The target was a DUF6916 domain-containing protein from Gammaproteobacteria.

Target sequence: MEKYNFETLSTLLGQTLRTRVDDTEVEVEILDVARTATHGDKWDAFALYLKHQNDDVMFNQGIYEFSHPELGTAQLFVSPNSHEELEIIFSRRIQPQSEQ

Starting minibinder sequence: SLSPMAQFKLTIAGMKANAKEGAKEMAKLKGNDNLAVKEQVAGQFHDIMVQLLVKAMEIVKDDPEQYQKMKSMHFEIIDDKFYDALMAEAQ

In silico complex, binder last:
């Protein structure tokens, strides 16, 4: 989860993440990473856009486990935008200084 | 096609729907030990709520009274209280 951040994901555009949908292993492409309106002094916020082209797989809104050699494994909440495009929003509260 | 008033009403309805859906999704996470997933989901609905508030402010930007009302909500209420309420639903 910690390695799934704006700066790191931005260096991996075009690479793939691995996930699993109903016992089917699926690769999804990192399409784009963009700051959201929430991003600012209080919130570190961005959206991750993924693309998949597997016609046999359908994503629903919900939690999926993703993996990548450089990012490791994380459970992430997926919001499908279309049959092929997935959106994962990250919005992390920025702690004052180094603590809550 | 839609008038500014109609777009504003839909945006406000969207905020209500986002709050309801967020509470529902967080309640499904009761008993889930993964704090990072809970924070990601609550953060997502918080992010969407801020986007809807920004959209509402843009729609009413030429109505100073409504604009300041929406802006005040953005700064004082939505940043912390909505997120904290969502996290409480998953406890």
């Amino acid at each position: 989860m910690e390695k799934y951040n704006f700066e790191t994901l931005s260096t991996l555009l075009g690479q793939t993440l691995r996930t699993r949908v109903d016992d089917t292993e699926v690769e999804v492409e990192i399409l784009d990473v963009a700051r959201t309106a929430t991003h600012g002094d209080k919130w570190d916020a961005f959206a991750l856009y993924l693309k998949h082209q597997n016609d046999d797989v359908m994503f629903n809104q919900g939690i999926y486990e993703f993996s990548h050699p450089e990012l490791g494994t994380a459970q992430l909440f997926v919001s499908p935008n279309s049959h092929e495009e997935l959106e994962i929003i990250f919005s992390r509260r920025i702690q004052p200084q180094s603590e809550q | 096609s839609l008038s500014p008033m109609a777009q504003f009403k839909l945006t406000i309805a969207g905020m209500k729907a986002n709050a309801k859906e967020g509470a529902k999704e967080m309640a499904k996470l009761k008993g889930n030990d993964n704090l990072a997933v809970k924070e990601q989901v609550a953060g997502q609905f918080h992010d969407i709520m801020v986007q809807l508030l920004v959209k509402a402010m843009e729609i009413v930007k030429d109505d100073p009274e409504q604009y300041q009302k929406m802006k005040s909500m953005h700064f004082e209420i939505i940043d912390d209280k909505f997120y904290d309420a969502l996290m409480a639903e998953a406890q």

All structures and binding effects described here were computed rather than measured.

The first variant changed Val37 to Ser in the binder's second helix: a far worse binder than the start, by prediction. Valine had made no consistent contact, and serine only grazed target Met1 and Gln75. Binder Gln40 and Val41 gained packing against target Leu76 and Ile63, respectively, so the contacts did not explain the loss. The starting design was retained.

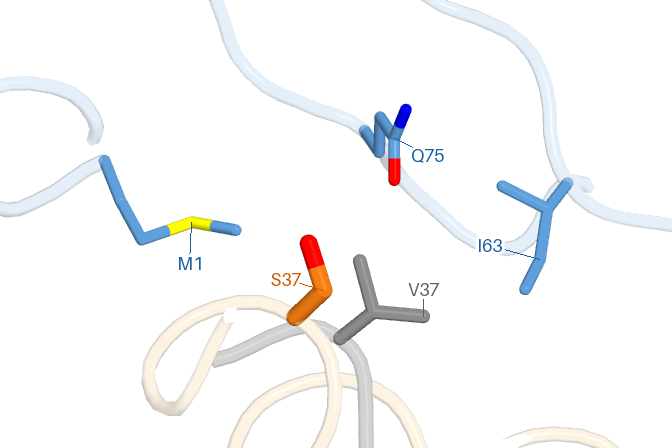
Val37 to Ser is shown near target Met1, Ile63 and Gln75, with the old side chain gray, the new one orange and target residues blue. Only one of the repeated predictions is pictured each time, with dashes for its possible hydrogen bonds; the text goes by what most predictions agree on, which may be fewer bonds.

The short version for Val37 to Phe with His46 to Ile, both in the binder's second helix, was that far worse binding was expected. Neither original residue had a steady partner, and with the two nonpolar replacements the binder could not be placed reliably. Neither edit could be blamed alone, and both were dropped.

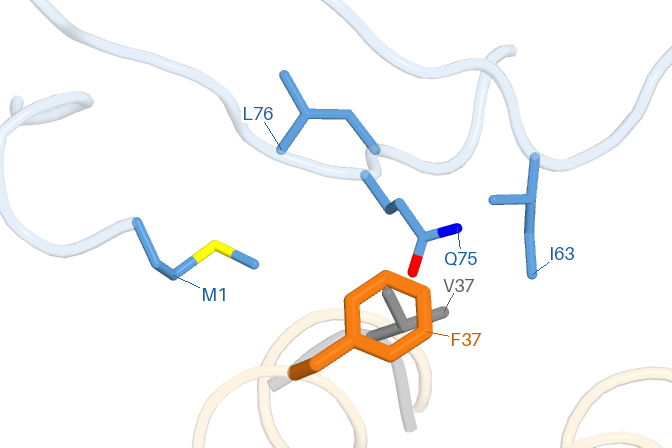
Val37 to Phe is shown with target Met1, Ile63, Gln75 and Leu76.

Next to the best design so far, the variant combining Asp79 to Trp and Asp80 to Trp was predicted to bind far worse. These binder aspartates, in the third helix and the following loop, had lacked stable contacts, and the variant had no dependable binding arrangement. Two bulky rings may have been hard to accommodate in place of small charged groups.

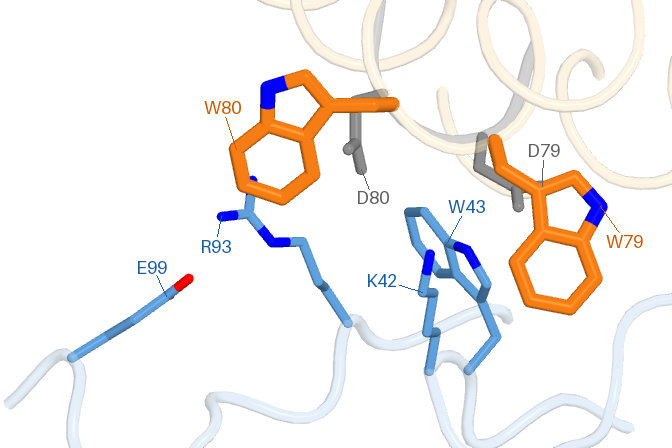
Asp79 to Trp and Asp80 to Trp are shown with target Lys42, Trp43, Arg93 and Glu99.

With Ala36 to Lys and Val37 to Asn, the modelled interaction suffered greatly. Neither second-helix position had held a consistent contact, and afterward the binder's placement was uncertain. Replacing two nonpolar side chains with groups that favor water could have discouraged association, although their separate effects were unknown.

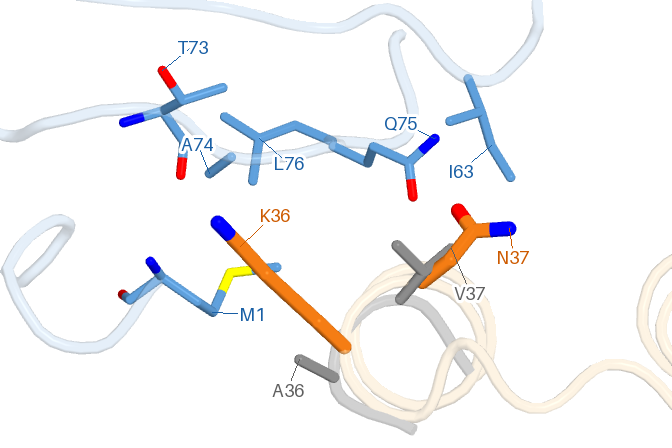
Ala36 to Lys and Val37 to Asn are overlaid on the earlier pose, near target Met1, Ile63, Gln75 and Leu76.

Asp80 to His, in the loop after the binder's third helix, gave a far worse predicted binder. Aspartate had shown no steady contact, and the histidine variant yielded no trustworthy complex. The edit removed a negative charge and added a ring, but the contacts could not say which mattered.

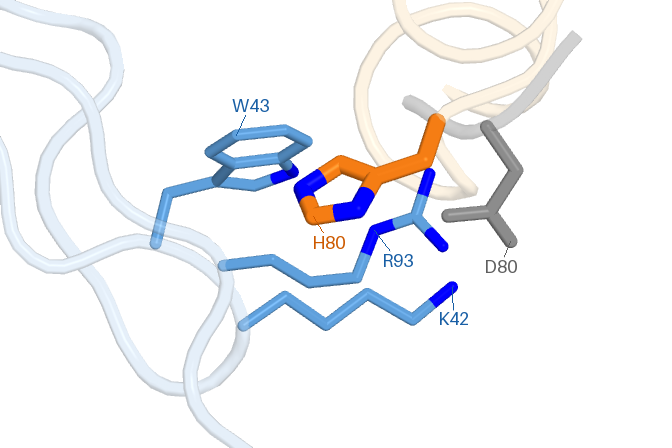
Asp80 to His is overlaid on the earlier pose, near target Lys42, Trp43 and Arg93.

For Asp47 to Gly, in the binder's second helix, the prediction in short was worse binding. Aspartate had lacked a consistent partner, while glycine brushed target Thr38, Ile89 and Ser91. The binder shifted, bringing its Gln40 against target Leu76, its Phe45 against target Phe77, and its Gly43 backbone into a hydrogen bond with target Ser91. Glycine's tendency to destabilize helices may have outweighed these gains. The start remained the best design so far.

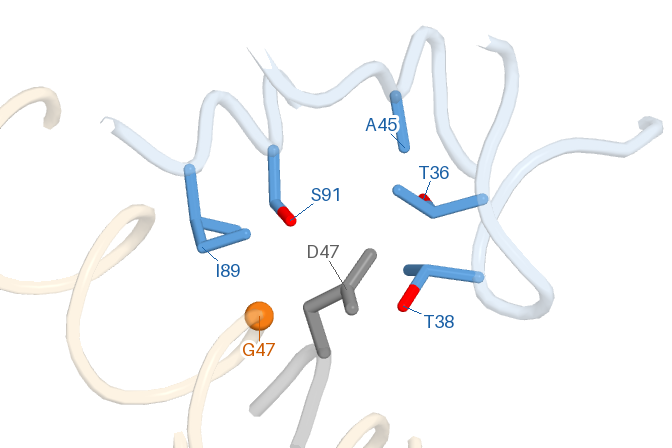
Asp47 to Gly is shown with target Thr36, Thr38, Ile89 and Ser91.

Compared with that design, the Glu25 to Asp variant was computed to bind better. Glutamate, in the binder's first helix, had made no lasting contact, whereas aspartate rested against target Phe77. Binder Gln40 also gained packing with target Leu76 and Phe90, and binder His46 formed a hydrogen bond to target Ser91. Since the charge was unchanged, the shorter side chain probably fitted better beside the aromatic ring. The edit was carried forward.

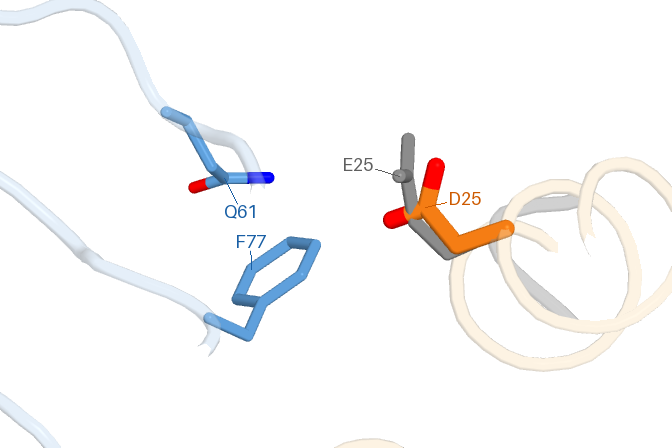
Glu25 to Asp is shown with target Gln61 and Phe77.

After Val37 to Ala, the predicted interaction suffered severely. In the best design so far, binder Val37 now lay against target Ile63 and Gln75, but with alanine no reliable placement emerged. A lone methyl group was presumably too small to cover the surface that the branched valine had reached. Valine stayed.

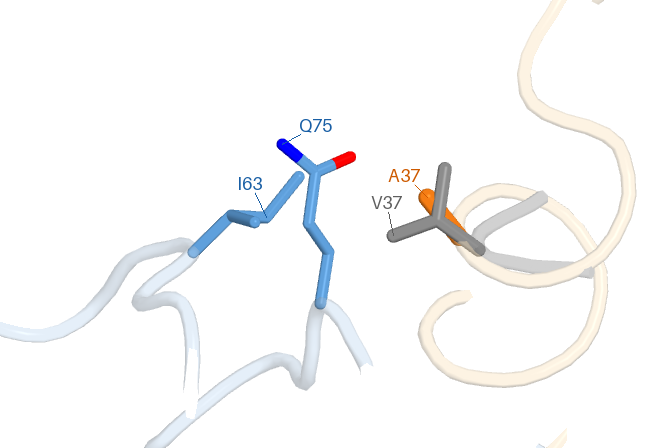
Val37 to Ala is overlaid on the earlier pose, near target Ile63 and Gln75.

Asp25 to Gly produced a worse binder, as modelled. The first helix lost this residue's contact with target Phe77, although binder Val50 gained one with target Ala37. Together with the glutamate result, this suggested that the position suited a short side chain better than a longer one or none. Glycine may also have loosened the helix. Aspartate was kept.

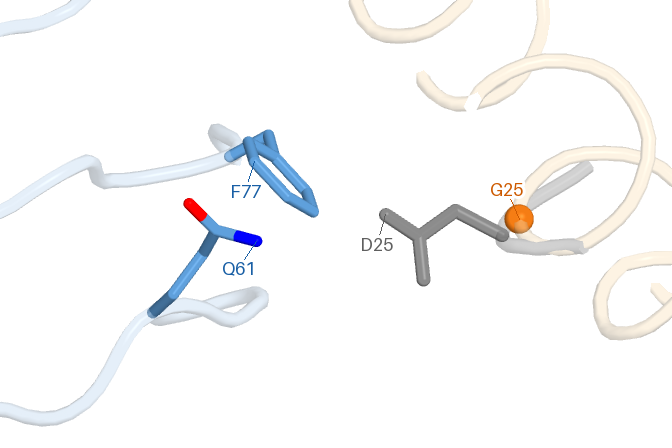
Asp25 to Gly is shown with target Gln61 and Phe77.

The short version for Gln44 to His, in the binder's second helix, was better predicted binding. Glutamine had packed against target Phe77 and Ile89 and hydrogen-bonded to target Ser79. Histidine kept the packing without the hydrogen bond, while binder Val41 and Ile48 settled against target Ile63 and Ile89, respectively. A flat ring may have suited this hydrophobic patch well enough to offset the lost bond. His44 joined Asp25 in the best design so far.

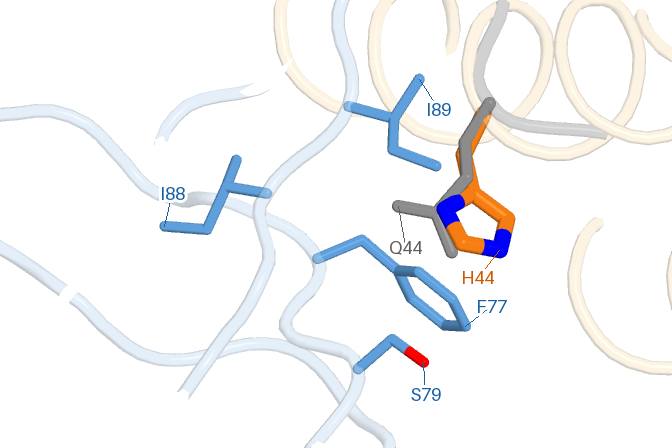
Gln44 to His is shown with target Phe77, Ser79, Ile88 and Ile89.

Next to that design, the Gln66 to Asn variant was expected to bind about equally well. Neither amide at this position in the binder's third helix engaged the target, which probably explained why shortening the side chain mattered little. The edit was not kept.

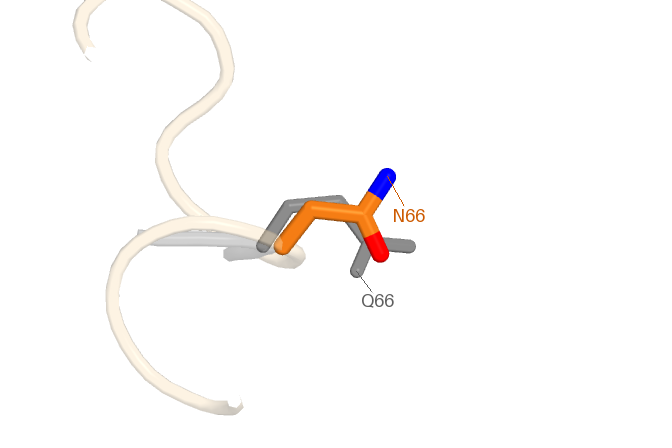
Gln66 to Asn is shown, with no target residue near enough to draw.

With Val37 to Leu and Asp80 to Gly together, the computed interaction benefited. In the binder's second helix, leucine preserved valine's contacts with target Ile63 and Gln75 and also reached Leu76. In the loop, aspartate had by now formed salt bridges with target Lys42 and Arg93 and packed against target Trp43 and Arg93, whereas glycine only skimmed the latter pair.

Elsewhere, the binder's Gly43 backbone replaced its His46 as the hydrogen-bond partner of target Ser91, and binder Ile78 met target Lys42. Binder Val41 and Ile48 lost their packing with target Ile63 and Ile89. Leucine's longer hydrophobic reach may have helped, or glycine may have let the loop relax, but neither was tested alone. Both edits were carried forward.

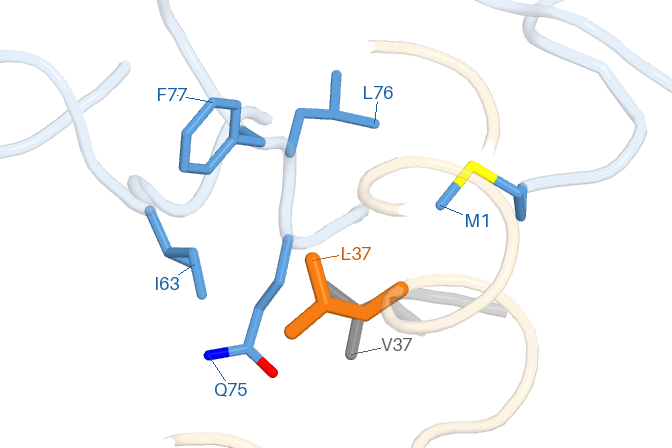
Val37 to Leu is shown with target Met1, Ile63, Gln75, Leu76 and Phe77.

Leu37 to Lys made a far worse predicted binder. Leucine had nestled against target Ile63, Gln75 and Leu76, while the lysine variant could not be positioned with any certainty. Burying a charged amino group against this largely nonpolar patch was probably costly, and leucine was retained.

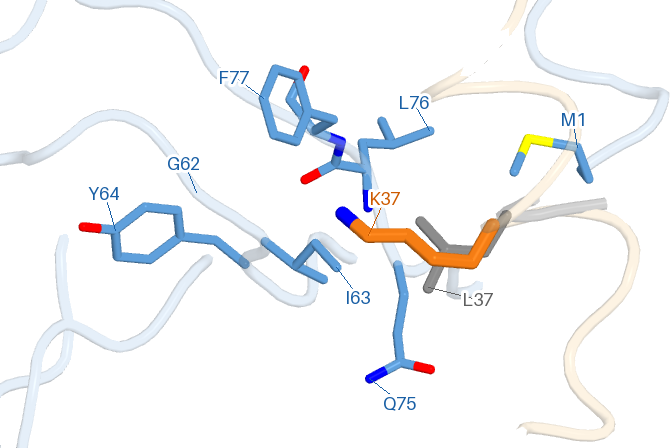
Leu37 to Lys is overlaid on the earlier pose, near target Ile63, Gln75, Leu76 and Phe77.

For Asp84 to Glu, in the binder's fourth helix, the prediction in brief was essentially no change. Both acids formed a salt bridge with target Arg93, whose long, flexible side chain could plausibly accommodate either length. Aspartate remained in place.

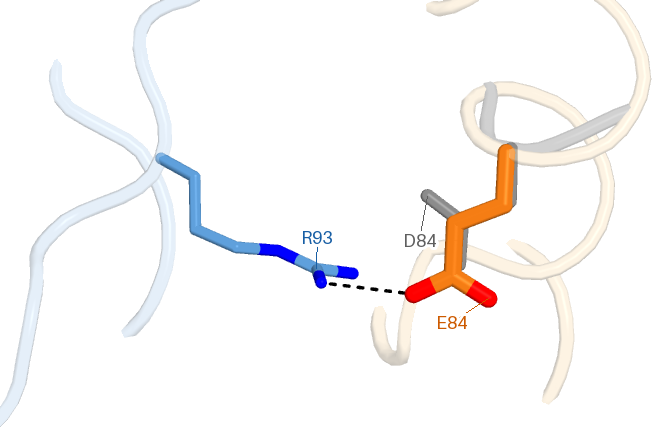
Asp84 to Glu is shown with target Arg93.

Beside the best design so far, the His44 to Phe variant was modelled to bind about as well. Phenylalanine maintained histidine's packing against target Phe77 and Ile89 and also touched Ser79. The similar outcomes suggested that a flat ring mattered more here than histidine's polar nitrogens. Histidine was kept.

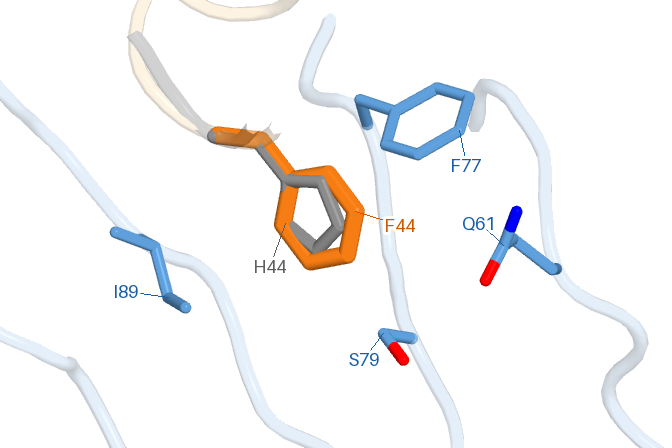
His44 to Phe is shown with target Gln61, Phe77, Ser79 and Ile89.

With Leu37 to Arg, the predicted interaction suffered heavily. Arginine held none of leucine's contacts with target Ile63, Gln75 and Leu76, and the binder moved. Its Tyr83 gained packing against target Arg93, but its Gln40 left target Phe90, its Ile78 left target Lys42, and its Gly43 lost the hydrogen bond to target Ser91. As with lysine, a long charged side chain seemed incompatible with this patch, and the edit was rejected.

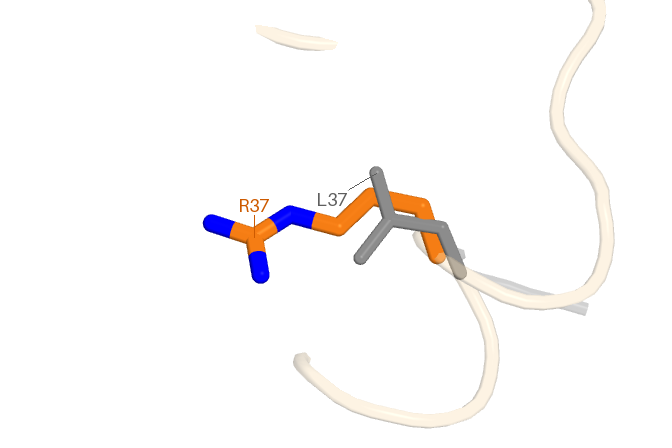
Leu37 to Arg is shown with the old binder overlaid on the new pose and no target residue near enough to draw.

The best design overall carried Glu25 to Asp, Val37 to Leu, Gln44 to His and Asp80 to Gly. It was predicted to bind far better than the start, with a confidently modelled interface.

Final sequence: SLSPMAQFKLTIAGMKANAKEGAKDMAKLKGNDNLALKEQVAGHFHDIMVQLLVKAMEIVKDDPEQYQKMKSMHFEIIDGKFYDALMAEAQ

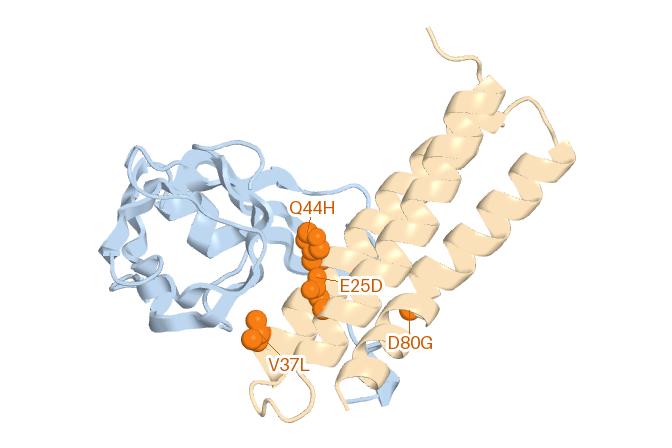
The final complex is shown with the target pale blue, the binder pale orange and the side chains that differ from the start as orange spheres.

The predictions favored a binder that laid its second helix across the hydrophobic residues of the target's strands. Binder position 37 did best with a medium-sized aliphatic side chain against target Ile63, Gln75 and Leu76, and position 44 with histidine or phenylalanine against target Phe77 and Ile89. From the first helix, a short aspartate at position 25 was preferred beside target Phe77.

Polar contacts accompanied this packing in the final model. Binder Gln40, which was never varied, hydrogen-bonded to the target backbone at Phe77 and Ile89, the binder's Gly43 backbone to target Ser91, and binder Asp47 to target Thr36 and Thr38. Farther along, binder Ile78 and Tyr83 lay against target Trp43, binder Asp79 paired with target Lys42, and either acid at binder position 84 paired with target Arg93.

The predictions disfavored small, polar or charged residues at binder position 37, glycine at 25 or 47, and histidine at 80. Phenylalanine at 37 and tryptophans at 79 and 80 also fared poorly, although they were tried only in paired edits.